Biochemist: What are the two sequences?

Structural biologist: The target is ArsD, the arsenical resistance operon repressor from Bacilli: MMKKLELFEPAMCCSTGVCGPSVDEELLMVTSVFENFEGLDSIDASRHNLTSDPDAFVKNPTILKLLQENGNDILPITLLDGKIVKEGSYPTLEEFGKYGEVRFVVQSASSGSCCGGNNGSEGCC

The starting binder is a nanobody, numbered sequentially rather than by an antibody scheme: QVQLQESGGGLVQAGGSLRLSCAASGSTSSIYAMGWYRQAPGKQRELVAHSNEGNLLIYADSVKGRFTISRDNAKNTVYLQMNSLKPEDTAVYYCNARSGRYHHSGESYWGQGTQVTVSS

Co-folded model of the target and the binder:
């Protein structure tokens, strides 16, 4: 049985969590979760945001109703097999693991965490 | 073109341990993810463990706390340490590698599989 995970996100220009020199650790986690789910047969995971995929919001009656009743502040919204499992904030890594029936383990970034090109302010190297 | 060569399978008593290895050769610089799958008789192939370029690892719930995936990027090798083995872990274990991350039509490569048999 394949689970269907859908994440509906507010309007944003940079969903990856890396936008120039800026890093959003929560969006990095979300990006990594969805990249890992892409290769799995047990879960069909998709992300939609108002900037890049507004049609997905209109076509989903559950999402459209929530937006009409609550406004955009209810985003992000997470659906698992069409049922609301989280609203108002992103799921945690533990919650994503529950949805996908897998265990996520974060591998510690040791000496390599301070390596990346930066264009402006203080970078980690 | 990537070739995967698995080793480490065999027969082991319940409660025992095995360590599987998978060495990648060929155009390995294009590989961004490696993992292990297994297929028991009469069942569909299932994920066991997965590692990509990030620091996030995935394990199936059925192996949680018992199996550990690791990679040695210098050797282009992925390992699966299997502890506390149960008869239900009996399966052919397949190594998988994915390439071509820059293209949506990335390729998937599979090893020939190695048999793991856990006797009670």
């Amino acid at each position: 049985m394949m689970k269907k995970l859908e994440l509906f996100e507010p309007a944003m220009c940079c969903s990856t969590g890396v936008c120039g020199p800026s890093v959003d650790e929560e969006l990095l986690m979300v990006t990594s979760v969805f990249e890992n789910f892409e290769g799995l047969d047990s879960i069909d995971a998709s992300r939609h945001n108002l900037t890049s995929d507004p049609d997905a919001f209109v076509k989903n009656p559950t999402i459209l109703k929530l937006l009409q009743e609550n406004g955009n502040d209810i985003l992000p919204i997470t659906l698992l097999d069409g049922k609301i499992v989280k609203e108002g904030s992103y799921p945690t890594l533990e919650e994503f693991g529950k949805y996908g029936e897998v265990r996520f383990v974060v591998q510690s970034a040791s000496s390599g965490s301070c390596c990346g090109g930066n264009n402006g302010s203080e970078g980690c190297c | 073109q990537v070739q995967l060569q698995e080793s480490g399978g065999g027969l082991v008593q319940a409660g025992g341990s095995l360590r599987l290895s998978c060495a990648a050769s060929g155009s390995t610089s294009s590989i961004y993810a490696m993992g292990w799958y297994r297929q028991a008789p009469g069942k569909q192939r299932e994920l066991v463990a997965h590692s990509n370029e990030g620091n996030l690892l995935i394990y199936a719930d059925s192996v949680k706390g018992r199996f550990t995936i690791s990679r040695d990027n210098a050797k282009n090798t992925v390992y699966l340490q299997m502890n506390s083995l149960k008869p239900e872990d009996t399966a052919v274990y397949y190594c998988n590698a994915r390439s071509g991350r820059y293209h949506h039509s990335g390729e998937s490569y599979w090893g020939q599989g190695t048999q793991v048999t856990v006797s009670s």

Biochemist: Where does it sit?

Structural biologist: Its CDR2 runs along a target strand, with N55, L57 and Y59 making backbone hydrogen bonds to the target's Q107, V105 and R103. The binder's L56 and I58 reach between that strand and the helix carrying target S32 and N36. Framework residues Y37 and L47 meet target G39 and L40, and CDR3's R101 forms a salt bridge with target E35. Every structure and binding verdict here comes from prediction, not measurement. Each variant is compared with the template, the best design so far.

Biochemist: What does I58→M do in CDR2?

Structural biologist: It is predicted to strengthen binding and enters the template. Methionine touches the same target residues as isoleucine: N36, L40, V102 and F104. Its flexible, unbranched chain may fit this largely hydrophobic patch more comfortably.

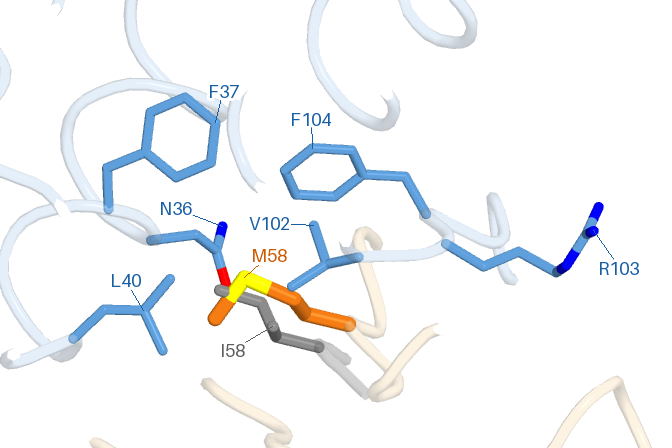
I58→M beside target N36, L40, V102 and F104, with the old side chain gray, the new one orange and target residues blue. Each close-up shows one of several predicted models, with close polar atoms joined by dashes; the text goes by what most predictions agree on, which may be fewer bonds.

Biochemist: And Y32→F + M58→F + H104→Y, one in each CDR?

Structural biologist: The calculation strongly disfavors it, and no reliable pose emerges. In the template, binder Y32 only grazes target E35, and H104 has no lasting contact. That makes a rigid ring crowding position 58 a plausible cause, though no edit is isolated.

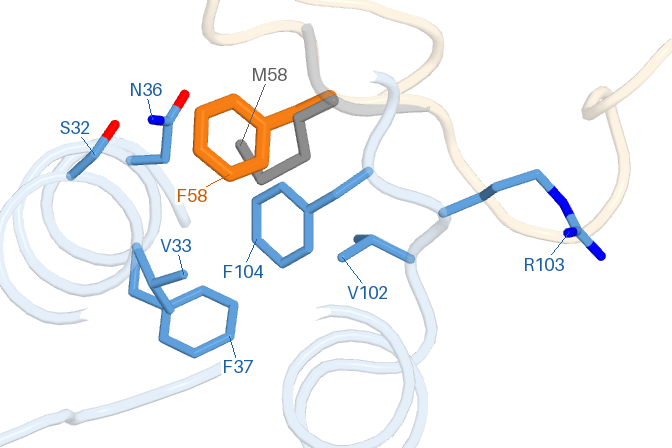
M58→F near target N36, F37, V102 and F104, with the variant superimposed on the earlier pose.

Biochemist: How about Y32→S + L56→I + R98→G?

Structural biologist: Predicted binding is about unchanged, so the template stays. The pose shifts: in CDR2, I56 keeps target S32, L93 and F104 but trades V33 and V106 for M29. Binder positions 32 and 98, in CDR3, lose their faint contacts, and binder K64 approaches the like-charged target R103. Gains and losses may cancel.

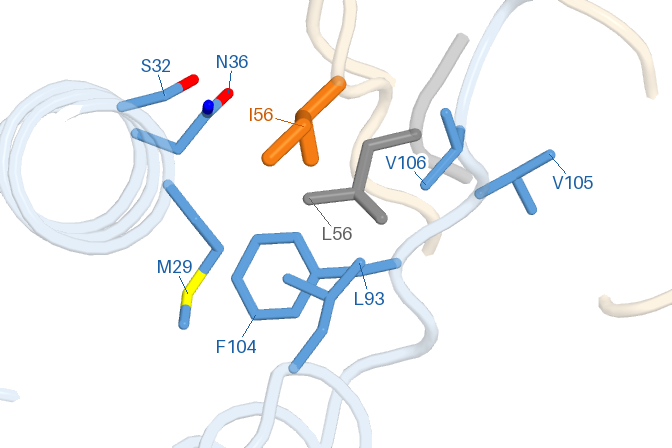
L56→I among target M29, S32, L93, F104 and V106.

Biochemist: What about H104→G alone, in CDR3?

Structural biologist: The calculation is indifferent, and the edit is left out. Neither residue holds a contact, although the neighboring binder H103 gains a backbone hydrogen bond to target E38.

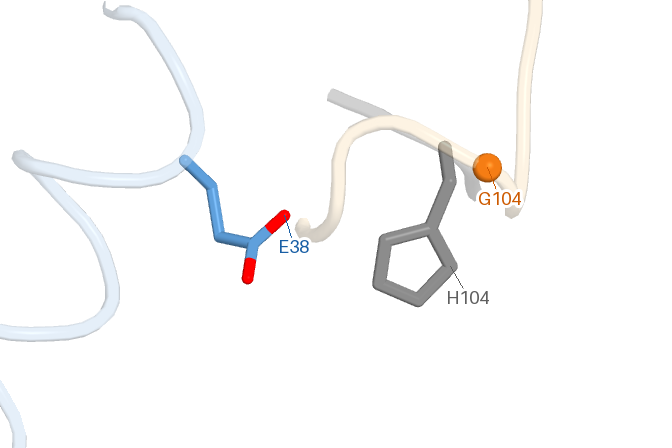
H104→G with target E38.

Biochemist: And G100→R in the same loop?

Structural biologist: That is expected to help, and we keep it. The contacts don't explain why: neither residue steadily touches the target, and binder H103 stops packing against target E38. A positive charge might suit the acidic E35 and E38 at a distance.

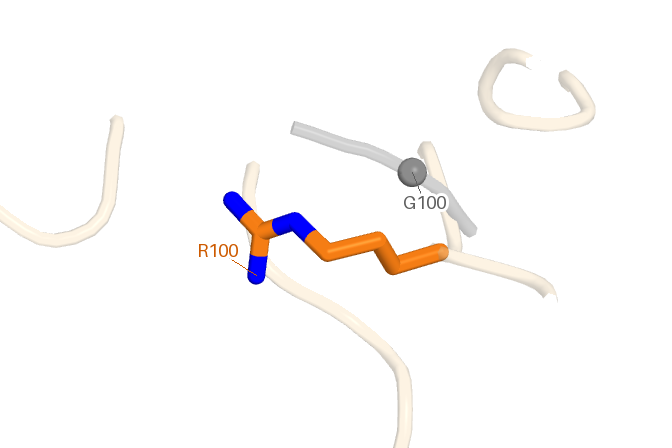
G100→R, with no target residue close enough to draw.

Biochemist: What happens with Y32→M + N52→H + R98→H?

Structural biologist: It is predicted to weaken binding sharply. In CDR2, N52 hydrogen-bonds to target S32, whereas histidine bonds to E35 and presses against E35 and N36. Binder positions 32 and 98 lose their light touch on target E38, and 98 also leaves G39. Bulk at 52 or the lost charge at 98 could be responsible.

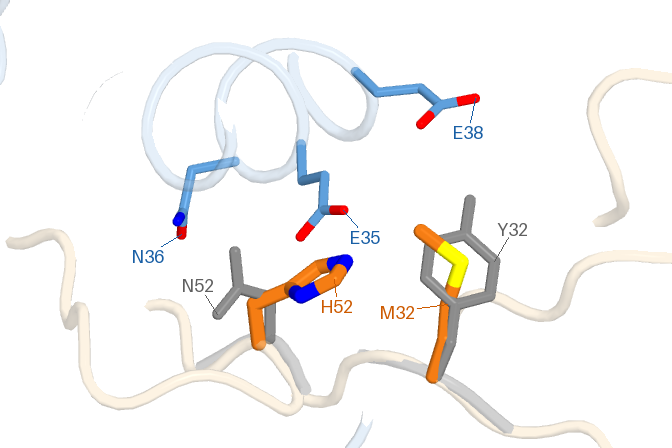
N52→H and Y32→M near target E35, N36 and E38, with the old binder superimposed on the new pose.

Biochemist: Y59→L, along the strand?

Structural biologist: We expect it to hurt, so tyrosine stays. Both residues make the backbone bond to target R103 and lie against V105. The flat ring may cover that surface better, but the contacts alone can't tell them apart.

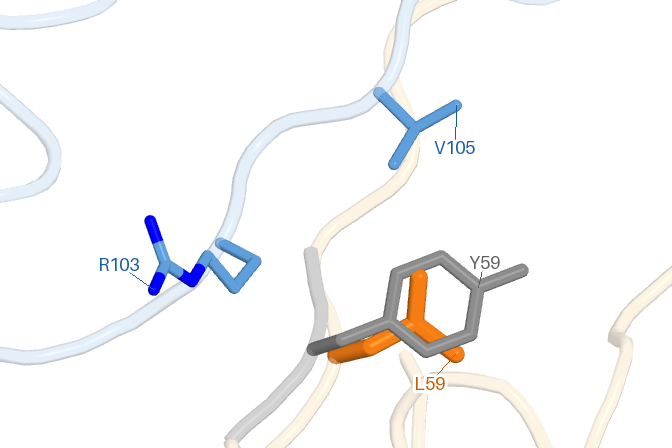
Y59→L beside target R103 and V105.

Biochemist: How does G54→N + N55→G + G106→L fare?

Structural biologist: The calculation favors it, and all three edits join the template. In CDR2, N54 hydrogen-bonds to target E35, N36 and the backbone of S32, where glycine made no contact. G55 stops packing on target Q107 but keeps the backbone bond. In CDR3, L106 gains packing against target E38. Together these apparently outweigh the contacts lost by binder Y37, L47 and H50.

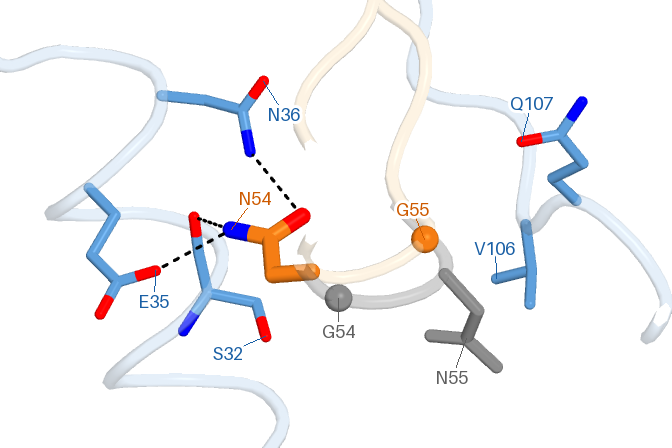
N55→G and G54→N near target S32, E35, N36 and Q107.

Biochemist: And N52→D by itself?

Structural biologist: It is expected neither to help nor to hurt, and the template stands. Aspartate hydrogen-bonds to target N36, which asparagine only rests against, and binder R100 gains a salt bridge to target E35. However, binder N54 lets go of target S32 and E35, perhaps an even trade.

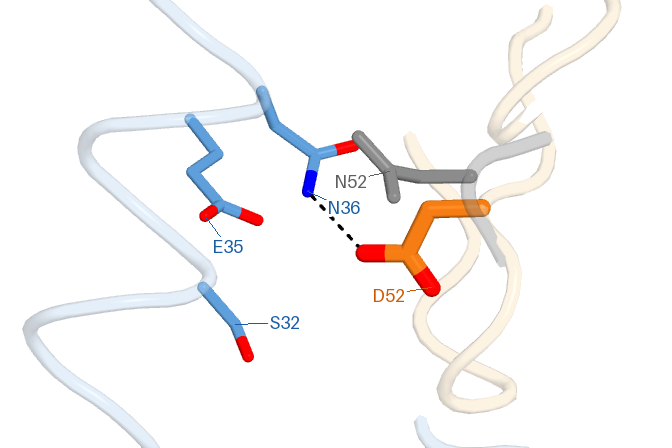
N52→D near target S32, E35 and N36.

Biochemist: What does G55→S do?

Structural biologist: It is predicted to weaken binding, so we keep glycine. The backbone bond to target Q107 survives, but binder N52, N54 and L56 all lose contacts with target N36, while L47 and H50 regain theirs with L40 and N36. Serine may nudge the loop away from the helix.

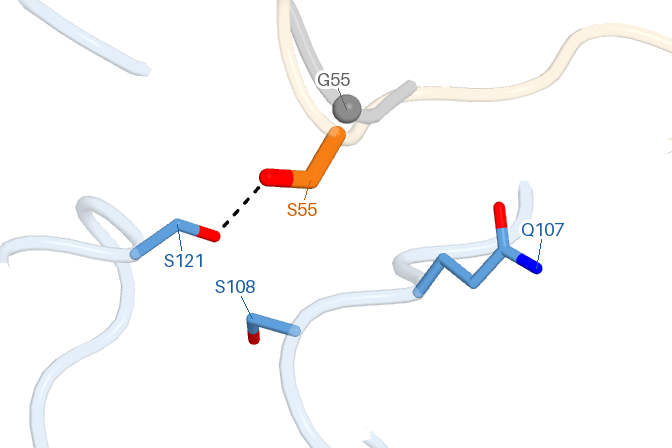
G55→S with target Q107, S108 and S121.

Biochemist: What about A33→G + N52→D + E53→N?

Structural biologist: This combination is expected to help and becomes the template. D52 again bonds to target N36 as N54 loses S32 and E35, but now binder R98 hydrogen-bonds to the backbone of target E35 and N36. Positions 33 in CDR1 and 53 in CDR2 have no stable contacts before or after. Since N52→D alone is neutral, they probably contribute indirectly, perhaps through loop shape or the removal of E53's charge near an acidic surface.

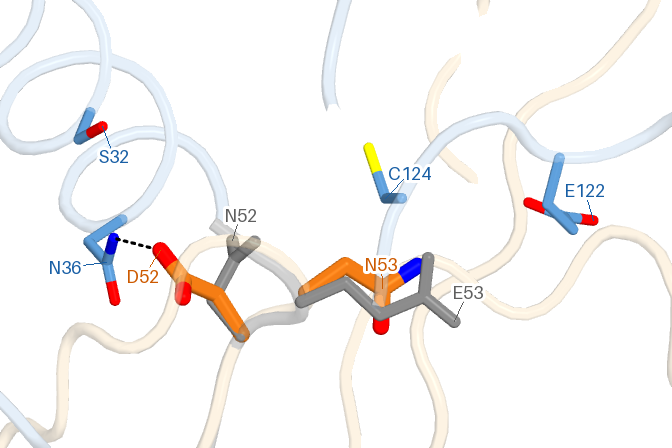
N52→D and E53→N with target S32, N36, E122 and C124, the old binder superimposed on the new pose.

Biochemist: And D52→M + L56→E + L106→N?

Structural biologist: It is heavily disfavored by the calculation. Binder L56 packs against target S32, V33, L93 and F104, and glutamate swaps all that for hydrogen bonds to S32 and N36. M52 replaces its bond to target N36 with packing on E35 and N36, while N106 bonds to target E38 instead of packing there. Putting a charge in place of leucine's hydrophobic contacts is the likeliest cost, though the edits aren't separated.

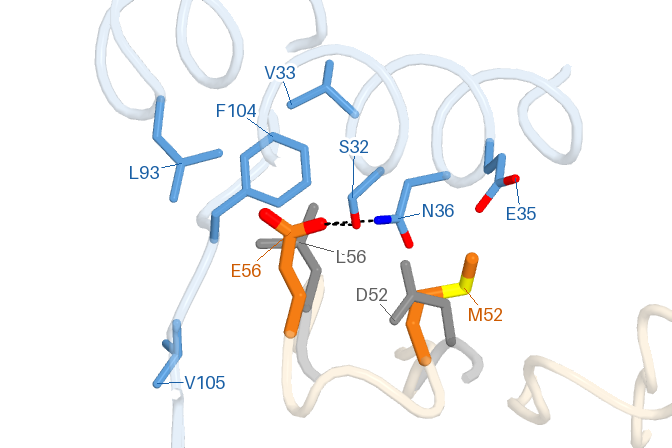
L56→E and D52→M among target S32, V33, E35, N36, L93 and F104.

Biochemist: How about Y32→I + H104→G + S108→Q?

Structural biologist: Binding is predicted to strengthen, and all three carry forward. In CDR3, Q108 reaches the backbone of target G39 with a hydrogen bond the shorter serine lacks, although binder R98 loses its bond to target E35. Binder positions 32 and 104 stay clear of the target. The new bond may explain the gain, but Q108 isn't tested alone.

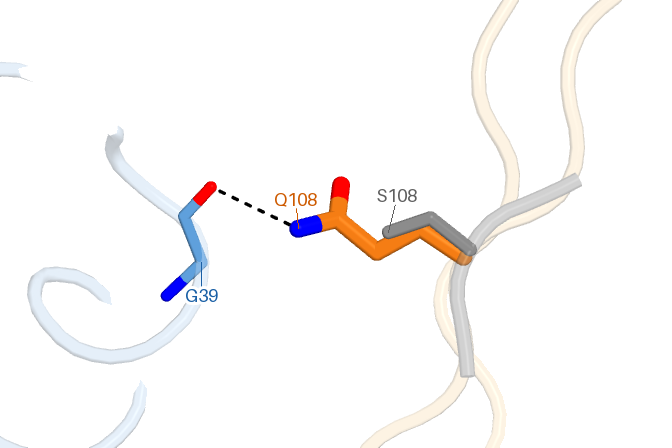
S108→Q beside target G39.

Biochemist: S30→G + R101→D + S105→G?

Structural biologist: The calculation sees no real difference, so none is adopted. These binder positions, one in CDR1 and two in CDR3, have no persistent contact either way. R101 no longer makes its starting salt bridge in this template, which may be why reversing its charge is tolerated.

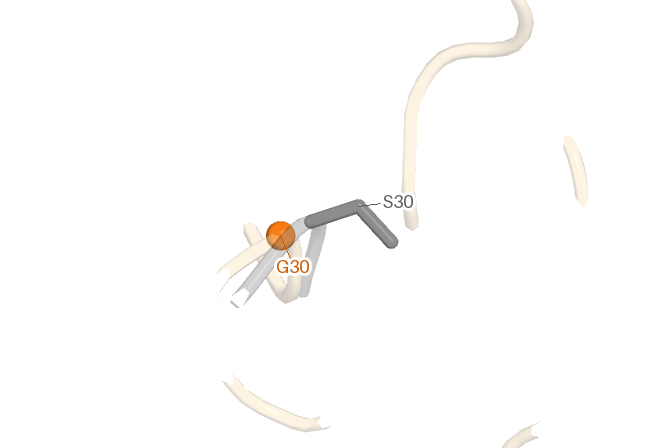
S30→G, with no target residue within drawing range.

Biochemist: What does Y59→W + R98→Q + Q108→Y give?

Structural biologist: It is expected to hurt, and the template holds. Binder W59 keeps the backbone bond to target R103 but loses V105. Q98 bonds to the backbone of target E35 instead of N36 and leaves G39, while binder R100 switches its salt bridge from E38 to E35. Y108 keeps the bond to target G39 and adds packing on E38 and G39, so I suspect 59 or 98.

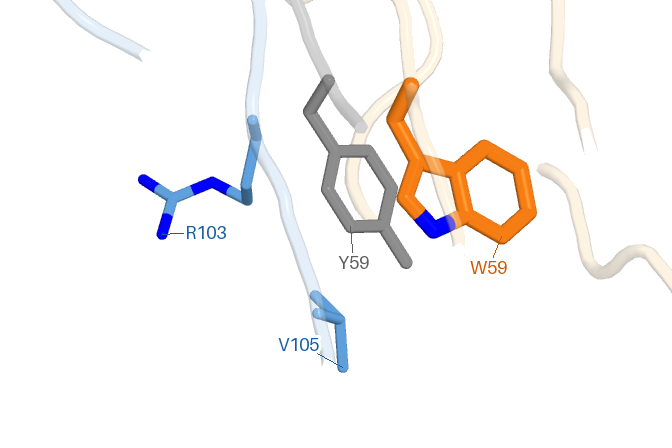
Y59→W beside target R103 and V105.

Biochemist: And G55→F?

Structural biologist: Predicted binding stays about level, and glycine remains. Phenylalanine preserves the backbone bond to target Q107 and adds packing against L28, M29 and S32. Serine's penalty therefore isn't simply a lack of room. Perhaps the ring's new contacts offset a cost of replacing glycine.

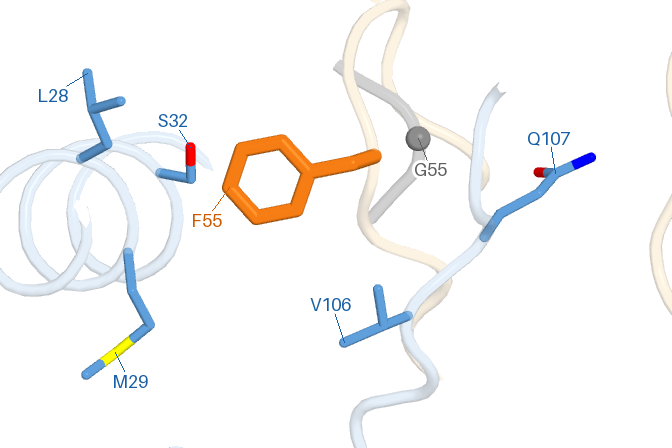
G55→F near target L28, M29, S32 and Q107.

Biochemist: Which design comes out best overall?

Structural biologist: The template made with Y32→I + H104→G + S108→Q, which has a confidently modelled interface and is predicted to bind far more strongly than the start: QVQLQESGGGLVQAGGSLRLSCAASGSTSSIIGMGWYRQAPGKQRELVAHSDNNGLLMYADSVKGRFTISRDNAKNTVYLQMNSLKPEDTAVYYCNARSRRYHGSLEQYWGQGTQVTVSS

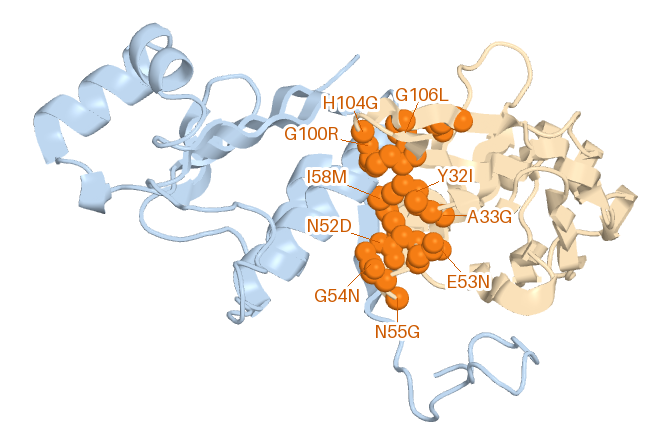
The final complex, with the target pale blue, the binder pale orange and side chains that differ from the start as orange spheres.

Biochemist: So what does this target want from a binder?

Structural biologist: The predictions favor a CDR2 whose backbone at 55, 57 and 59 pairs with target Q107, V105 and R103. They favor leucine at 56 against target L93 and F104, and methionine at 58 against L40, V102 and F104. Tyrosine suits 59, and glycine suits 55, where phenylalanine is also tolerated.

Along the helix, the favored designs have a small polar residue at 52 meeting target N36. Binder R98 and Q108 bond to the target backbone at N36 and G39, R100 and L106 engage E38, and framework Y37 and L47 hold G39 and L40. Several of these arrive in combination, so their individual worth is uncertain.

The calculation argues against serine at 55 and leucine at 59. Less directly, from combined edits, it warns against a charge at 56, an aromatic ring at 58, bulk at 52 and tryptophan at 59.